Side-chain swaps in a minibinder against a CHRD domain-containing protein

The target is a CHRD domain-containing protein from a Chloroflexota bacterium.

Target sequence: MNLTKYKYVAVALAVFAVSACASGDPATPSPSIDAPDEPTPTPAVSSSNGVTRVVIHLSPVQGDGQIGSATLTSDGTTTTVEIDVAPITGEAQPVHIHVGKCEDVGSVLHALQNVVNGKSMTTINLSLNEILTGDVLVNVHASYADPSNYTACGQLPAELP

Starting binder sequence: MTEEEKEKIADKVLKYIVKNNKYKLKDAQITAFKKGDHEYLMFELEFLDDKGKSIIMQFWRYDLNDEKLEKVNFH

The two are predicted to dock like this:
């Protein structure tokens, strides 16, 4: 079997202590609005020209973690899942679609490309209707060494509107 | 162990898993990681069922130090 048919991921210990953050854009107001014990933001669903997009927020389950989004974009036959989370870790992180709720995660339905540098992109040869089958979620695990530590999780809509 | 050596082992172990599996492999992601004093390969494998329609996920972990392969669950 040729390795080019599958993705081999080495754990790179490239820990960058880079503080060279160039703030090129002025006027970045970051109001510190009181964040209430606010529920997870509602999924955003839109459709245009035969393309449906679902955006969910990802947030920590157990305190330590990451925040970000999962974006599912589908043409009706395939779905691309994009993960974007922060802070970036030095780990390749498992990420999956599971049955269940973020409070009670079940078995894996779909494995996604590892999160590397806070990002992952996976194409699944299924429609959104085939993925969104009731209680389903996206979760990011801390690492393959600590897989029960869920650093970011978000519920997917149970079905398309 | 070098990354090249681990890739060669990953290829051999994957071939072993696939040869002994009744389902057809559609896709795989293999990740090397360290835990404690050992190094591992995690195999996240997507198979198709006998009819080629349903996706079946399998997870296998290979201990590079002990040379032991184990089918695992992933939650």
């Amino acid at each position: 079997m040729n390795l080019t048919k599958y993705k081999y991921v080495a754990v790179a210990l490239a820990v960058f202590a880079v503080s060279a953050c160039a703030s090129g854009d002025p006027a970045t107001p970051s109001p510190s609005i009181d964040a209430p014990d606010e529920p997870t933001p509602t999924p955003a669903v839109s459709s245009s020209n035969g393309v449906t997009r679902v955006v969910i927020h990802l947030s920590p389950v157990q305190g330590d973690g990451q925040i970000g989004s999962a974006t599912l974009t589908s043409d009706g036959t395939t779905t691309t899942v994009e993960i974007d989370v922060a802070p970036i870790t030095g780990e390749a992180q498992p990420v999956h679609i599971h049955v269940g709720k973020c409070e009670d995660v079940g078995s894996v339905l779909h494995a996604l490309q590892n999160v590397v540098n806070g990002k992952s992109m996976t194409t699944i040869n299924l429609s959104l209707n085939e993925i969104l089958t009731g209680d389903v979620l996206v979760n990011v695990h801390a690492s393959y060494a600590d897989p029960s530590n869920y650093t970011a999780c978000g519920q997917l809509p149970a079905e398309l509107p | 162990m070098t990354e090249e050596e681990k890739e060669k082992i990953a290829d051999k172990v994957l071939k072993y898993i696939v040869k002994n599996n009744k389902y057809k492999l559609k896709d795989a992601q293999i990740t090397a990681f360290k835990k404690g004093d050992h190094e591992y390969l995690m195999f996240e494998l997507e198979f198709l069922d006998d009819k080629g329609k349903s996706i079946i996920m399998q997870f296998w972990r290979y201990d590079l130090n002990d040379e032991k392969l184990e089918k695992v669950n992933f939650h």

Every structure here is predicted, and every verdict on binding is computed from those structures rather than measured.

What does K6F do in the binder's first helix? It is predicted to be neutral, so the starting design remains the template, the running best on which each round builds. Lys6 only grazes the target's Tyr8, whereas Phe6 lies against it. Meanwhile, the binder's Glu3 loses touch with target Ala10, and its Ala32 with target Tyr8, which may offset the new aromatic contact.

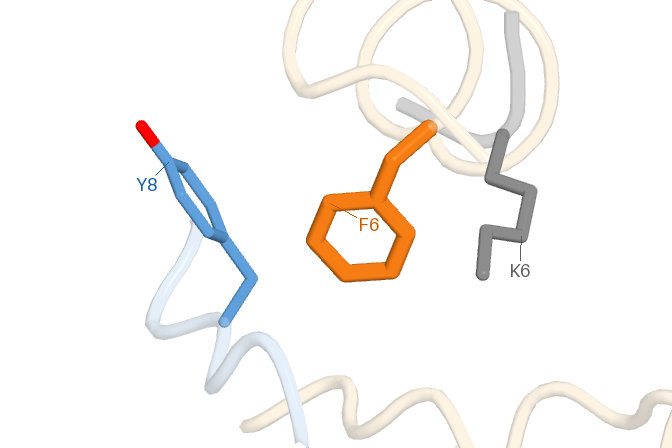
The K6F swap beside target Tyr8, with the old side chain in gray, the new one in orange and target residues in blue. These views use one predicted model apiece and draw its polar contacts as dashes; the text counts only contacts that most of the models share.

How do Q29A and H75N fare together? The pair ranks about level with the template and is not kept. In the binder's first strand, Gln29 hydrogen-bonds to target Leu112 and Asn114 and rests against Gln113, while Ala29 merely brushes target Lys7. At the binder's C-terminus, Asn75 retains the backbone hydrogen bond to target Tyr150 and adds contact with Gly106. Either Gln29's bonds are dispensable or the second swap compensates.

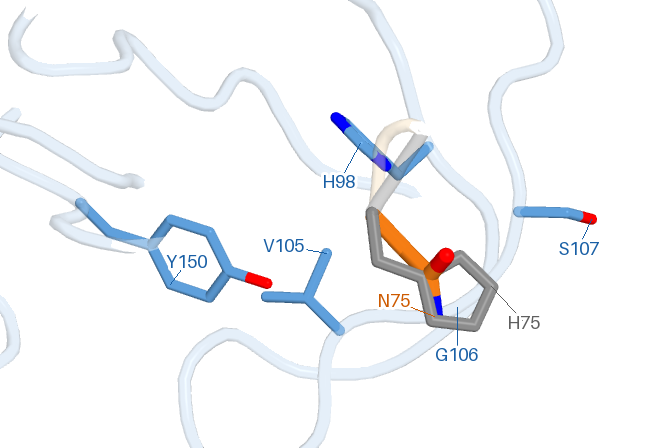
H75N near target His98, Gly106, Ser107 and Tyr150.

What happens with E44L, in the binder's second strand? It is predicted to diminish binding sharply and is discarded. Glu44 hydrogen-bonds to the target's His96 and Tyr144. Leu44 still touches Tyr144 but cannot form either bond, and the binder's Thr31 also loses contact with target Val9. This spot appears to need a polar partner for the two rings, which hydrophobic contact alone cannot replace.

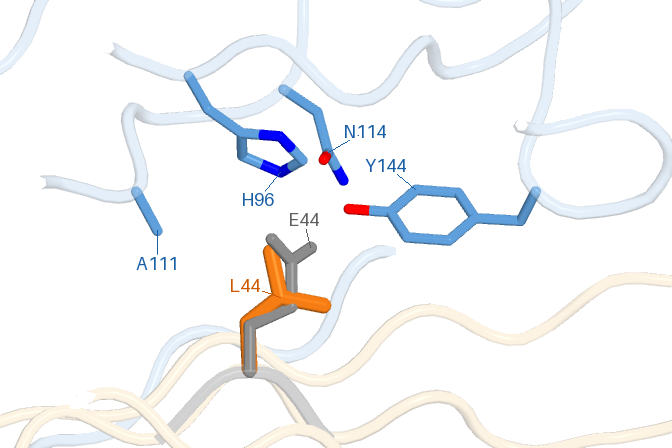
E44L among target His96, Ala111, Asn114 and Tyr144.

What comes of combining E3A with Q29V? The predicted effect is neutral, and the template stands. Ala3 gives up Glu3's hydrogen bond to target Tyr8 and its contact with Ala10. Val29 trades Gln29's polar bonds for contact with target Ala111. The binder shifts position, losing helix contacts with target Tyr6 and Tyr8 and the backbone bond from its Ala28 to target Lys7. The contacts do not explain why these losses cost so little.

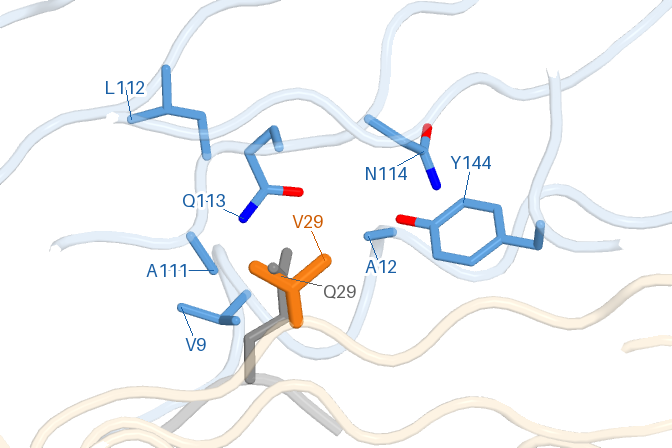
Q29V near target Val9, Ala111, Leu112, Gln113 and Asn114.

How does the binder respond to E7A with K35E? Its rank hardly moves, and neither swap is retained. In the first helix, Ala7 touches target Tyr8 as Glu7 does. In the first strand, Glu35 stays against target Ala145 but lacks Lys35's hydrogen bond to that residue's backbone. With some minor rearrangement elsewhere, neither long charged side chain looks essential.

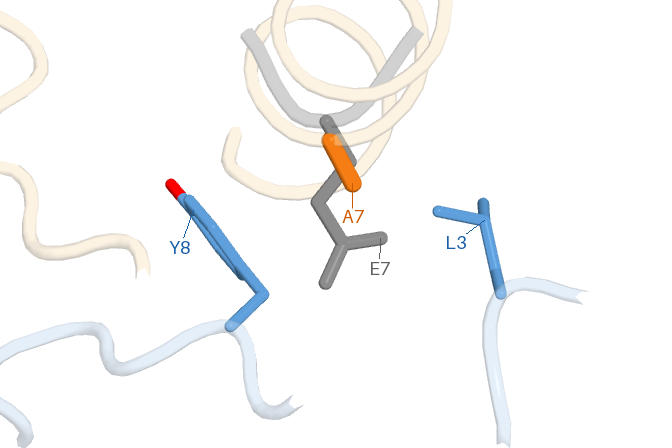
E7A beside target Leu3 and Tyr8.

What is the effect of I55F in the binder's third strand? The swap is neutral in silico and is set aside. Ile55 only just reaches target His110 and Leu126, while the larger Phe55 settles against Leu126. The binder's Gln29 gains contact with target Val9, but its Ala32 leaves target Tyr8. There seems to be room for a ring here, though no clear reward.

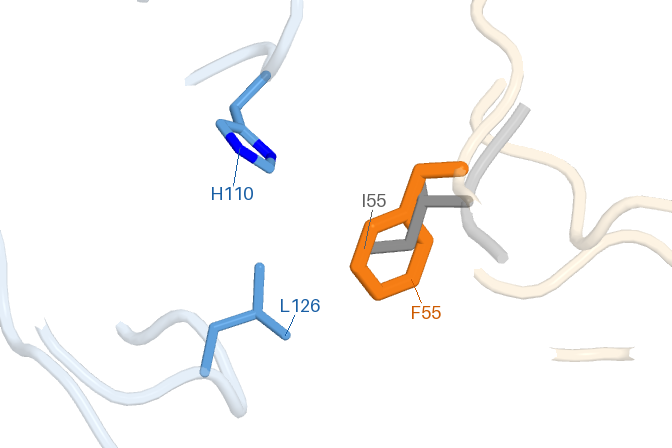
I55F beside target His110 and Leu126.

What does F74M do in the binder's C-terminal loop? It is predicted to boost binding, and this design becomes the template. Phe74 sits among the target's Pro94, His96, His141, Tyr144 and Pro147. Met74 keeps these contacts except His141, and the neighboring binder residue, His75, now reaches target Gly106 and Ser107. A flexible hydrophobic chain may fit this ring-lined pocket more comfortably than a rigid phenyl group, letting the tail settle.

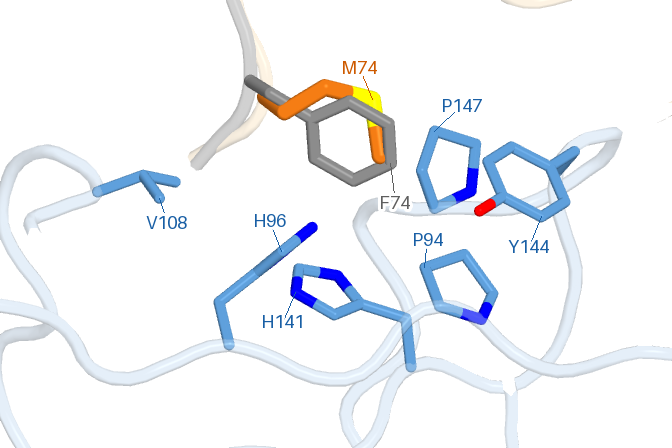
F74M among target Pro94, His96, His141, Tyr144 and Pro147.

How does K6H perform on the Met74 template? It ranks about the same and is not adopted. Unlike Lys6, His6 both lies against target Tyr8 and hydrogen-bonds to it. However, the binder's Glu3 loses its own bond to that tyrosine, and its Gln29 loses one to target Asn114. The helix seems to exchange one partner for another without net gain.

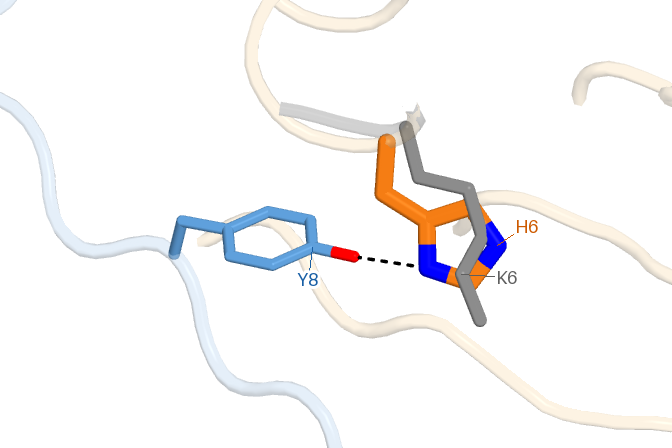
K6H beside target Tyr8.

What follows from F33V in the binder's first strand? The result is a poorer predicted binder, so Phe33 stays. Both residues touch the target's Tyr144 and Ala145, but valine is much smaller and probably covers that surface less fully. The binder's His75 also loses contact with target Ser107. Keeping the same neighbors need not mean keeping the same fit.

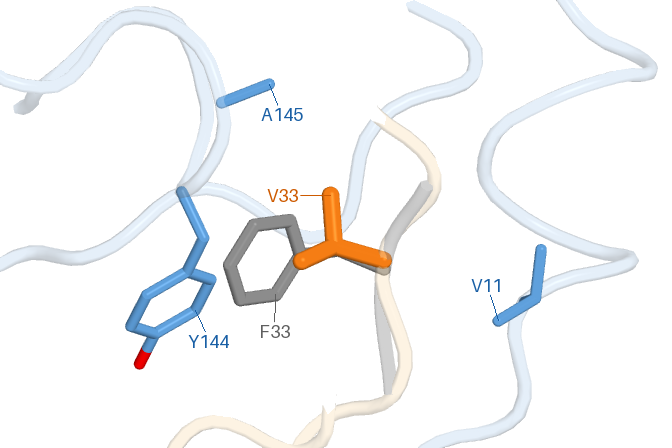
F33V near target Val11, Tyr144 and Ala145.

Where do S54K and H75N together leave the design? It outperforms the template in silico, and both swaps are carried forward with Met74. Neither Ser54 nor Lys54, in a binder loop, makes lasting contact with the target. Asn75 keeps the backbone bond to target Tyr150 but drops His75's contacts with Gly106 and Ser107, and the binder's Gln29 loses a bond to target Asn114. These changes do not explain the gain. H75N has otherwise appeared only alongside Q29A, so neither swap can claim the credit.

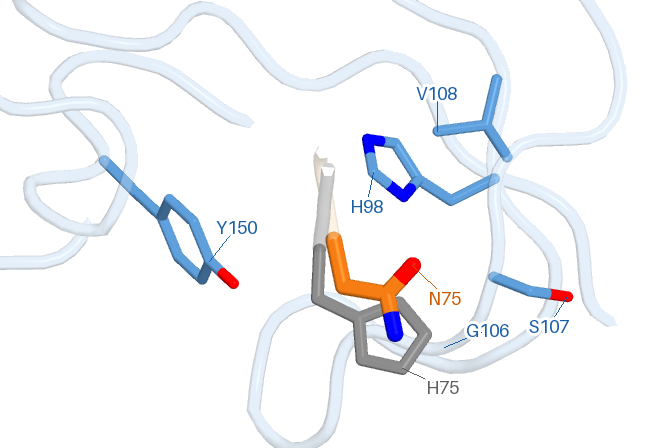
H75N near target His98, Gly106, Ser107, Val108 and Tyr150.

What does E3F bring to the binder's first helix? It is predicted to be neutral and is passed over. Phe3 cannot make Glu3's hydrogen bond to target Tyr8, but it lies against both Tyr8 and Ala10, and the binder's Gln29 regains its bond to target Asn114. Polar and aromatic side chains seem about equally acceptable here.

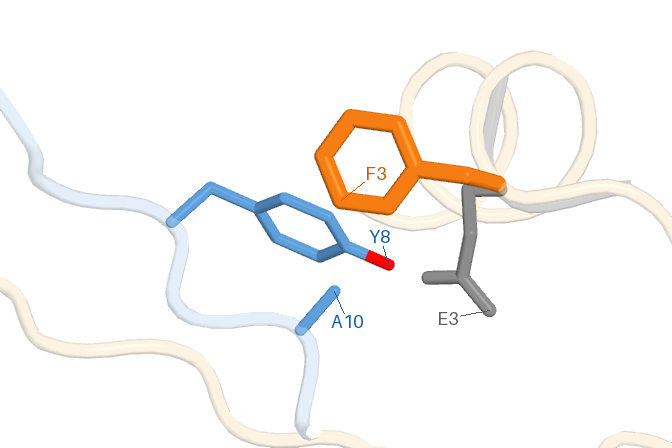
E3F beside target Tyr8 and Ala10.

What about D27S, in the binder's first strand? The ranking is essentially unchanged, and the template keeps Asp27. Neither aspartate nor serine engages the target consistently, which probably explains why removing the negative charge matters so little.

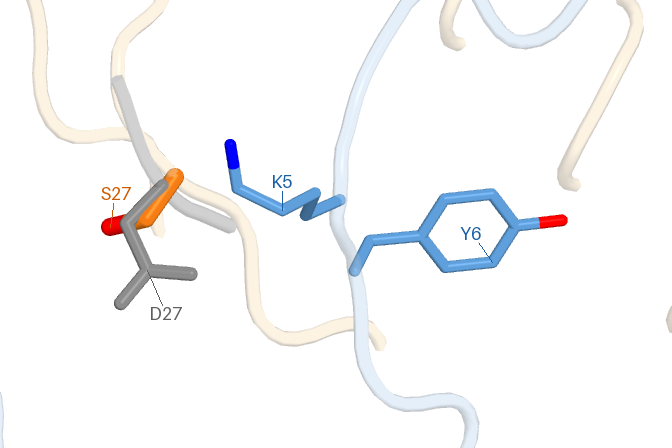
D27S near target Lys5 and Tyr6.

How does the pairing of Q29E and M57I turn out? It ranks far lower and is rejected. Glu29 forms a salt bridge with target Lys7, touches Val9 and bonds to Asn114, but loses Gln29's bond to the backbone of Leu112. In the third strand, Met57 lies on target Val108 and Ala111, whereas Ile57 contacts His110 instead, and the binder's Phe59 picks up target His96. A charge near backbone carbonyls could be costly, as could a branched residue that leaves the hydrophobic patch. The round cannot separate these possibilities.

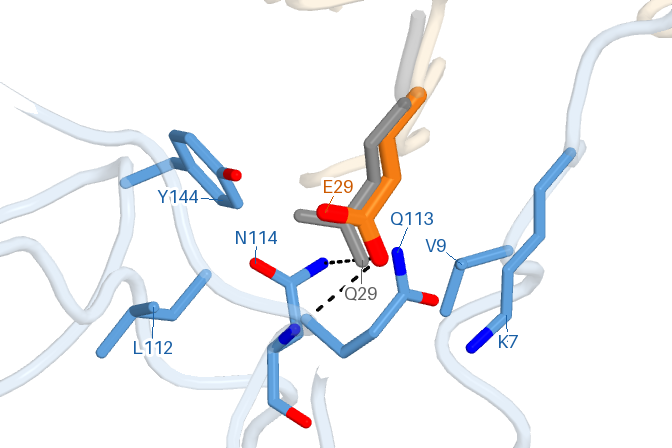
Q29E among target Lys7, Val9, Leu112, Gln113 and Asn114.

What results from E46D in the binder's second strand? The swap is predicted to be deleterious, and Glu46 remains. Neither residue has a persistent target contact, so the interface does not explain the drop. Aspartate is shorter and generally less suited to strands, so an effect on the binder's own sheet is one possibility.

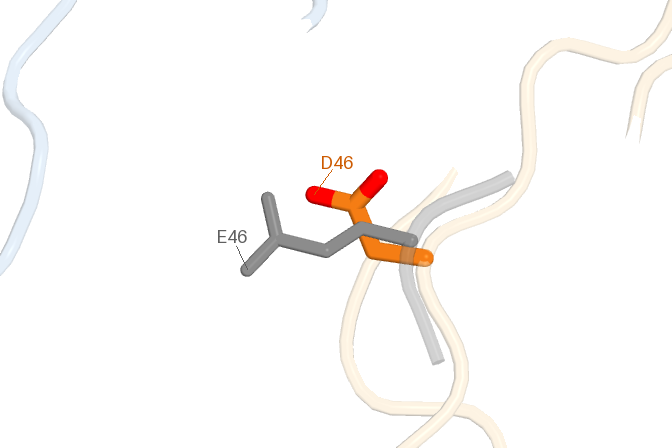
E46D, with no target residue close enough to be drawn.

How does N73S play out in the binder's C-terminal loop? It makes no appreciable difference to predicted binding and is left out. Although adjacent to the binder's pocket-filling Met74, neither Asn73 nor Ser73 holds a contact with the target. Either small polar residue appears to serve.

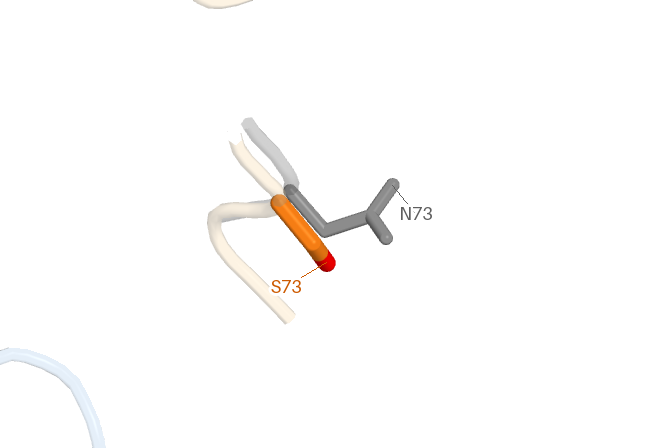
N73S, with no target residue close enough to be drawn.

What if D27S and N73S are made at once? The design ranks alongside the template, which stays in place. Both binder positions lack steady contact with the target before and after, and the swaps show no more effect together than apart.

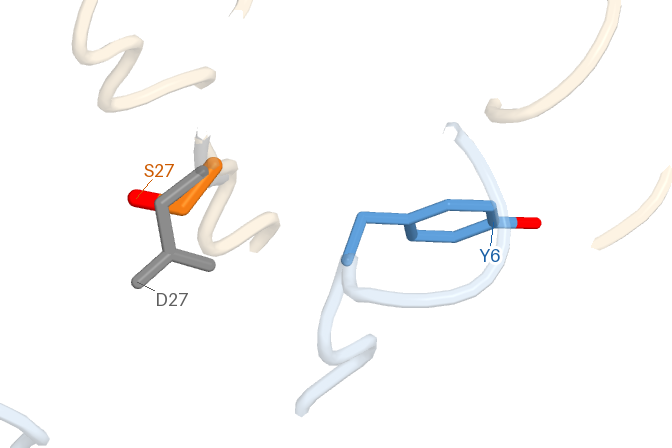
D27S near target Tyr6.

And E3F together with D27S? This combination is predicted to be neutral and is not taken up. Here Phe3 makes no stable contact to replace Glu3's hold on target Tyr8 and Ala10, and Ser27 only skims target Lys5. The binder's Gln29 recovers its bond to target Asn114. Since the rank is similar whether or not Phe3 touches the target, position 3 probably contributes little.

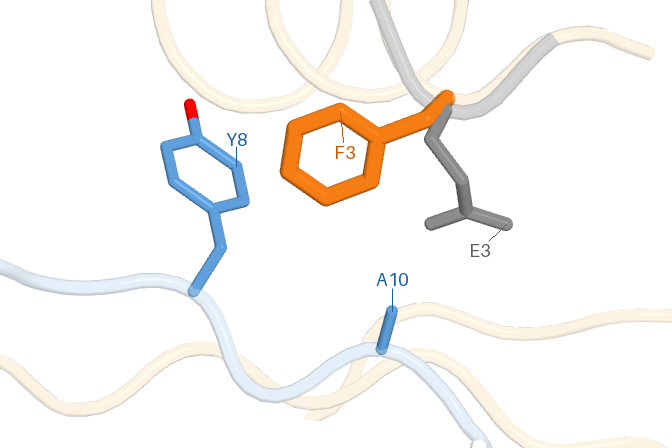
E3F near target Tyr8 and Ala10.

What does A32P do to the binder's first strand? It neither boosts nor diminishes predicted binding, and Ala32 is retained. Alanine touches target Tyr8 and shares a backbone hydrogen bond with Val9. Proline, which has no backbone NH, loses that bond but lies against target Tyr8 and Ala10. The binder's Gln29 gains contact with target Val9 and a bond to Asn114, perhaps making up the difference.

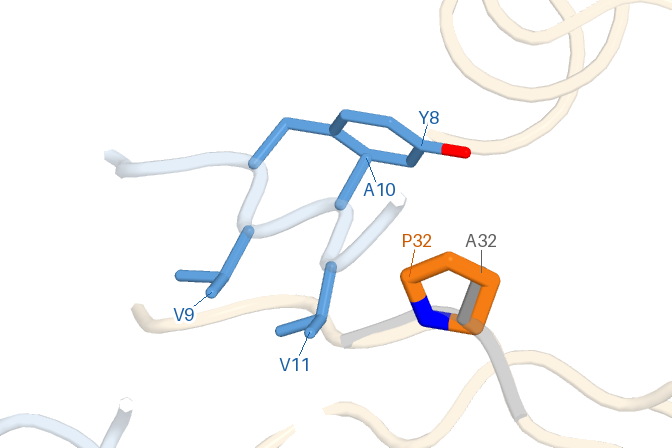
A32P beside target Tyr8, Val9, Ala10 and Val11.

How do E3F and A32P behave in combination? They perform about as well as the template in silico, and neither is kept. Phe3 touches target Ala10 but not Tyr8, while Pro32 loses Ala32's backbone bond and Tyr8 contact and only grazes target Val9. The binder's Gln29 gains contact with Val9. This end of the strand pairing appears to tolerate loosening.

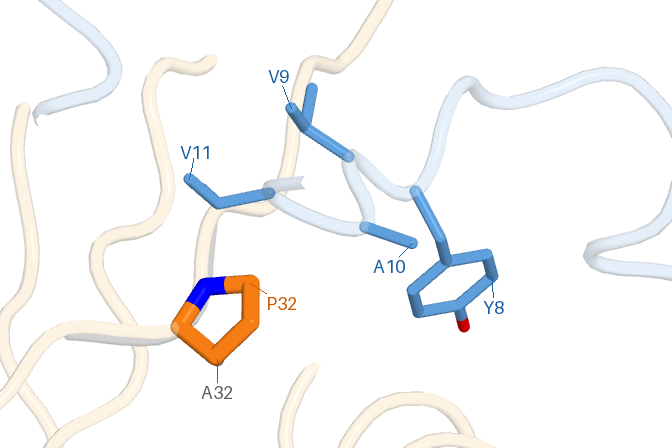
A32P near target Tyr8, Val9, Ala10 and Val11.

The best design overall carries S54K, F74M and H75N, and it is a better predicted binder than the starting design.

Final binder sequence: MTEEEKEKIADKVLKYIVKNNKYKLKDAQITAFKKGDHEYLMFELEFLDDKGKKIIMQFWRYDLNDEKLEKVNMN

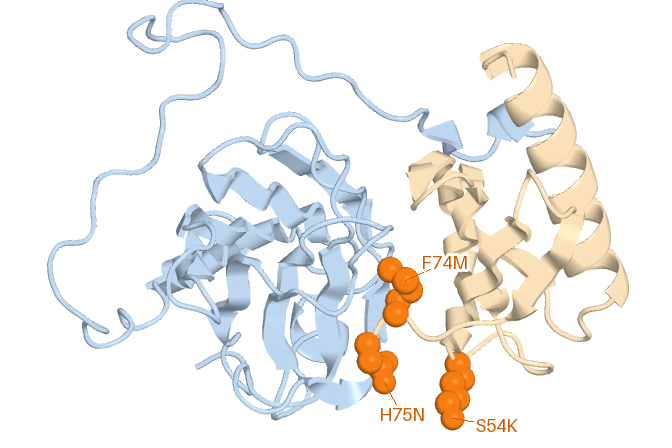
The whole final complex, with the target in pale blue, the binder in pale orange and the side chains that differ from the start as orange spheres.

What, then, does this target want from a binder? The predictions favor a strand whose residues 28, 30 and 32 pair by backbone bonds with target Lys7 and Val9, supported by a helix over target Tyr6 and Tyr8. The clearest side-chain preferences gather around target Tyr144. Binder position 44 favors glutamate, which can hydrogen-bond to target His96 and Tyr144. Position 33 favors a large ring over target Tyr144 and Ala145, and position 74 favors flexible methionine in the pocket between target Pro94 and Pro147.

The predictions also favor keeping Met57 on target Val108 and Ala111, Glu46 in the binder's sheet, and Lys54 and Asn75 as a pair. Binder positions 3, 6, 7, 27, 32, 35, 55 and 73 tolerate the swaps tried, but added contacts there bring no predicted gain. The changes to avoid are leucine at 44, valine at 33, aspartate at 46, and glutamate at 29 combined with isoleucine at 57.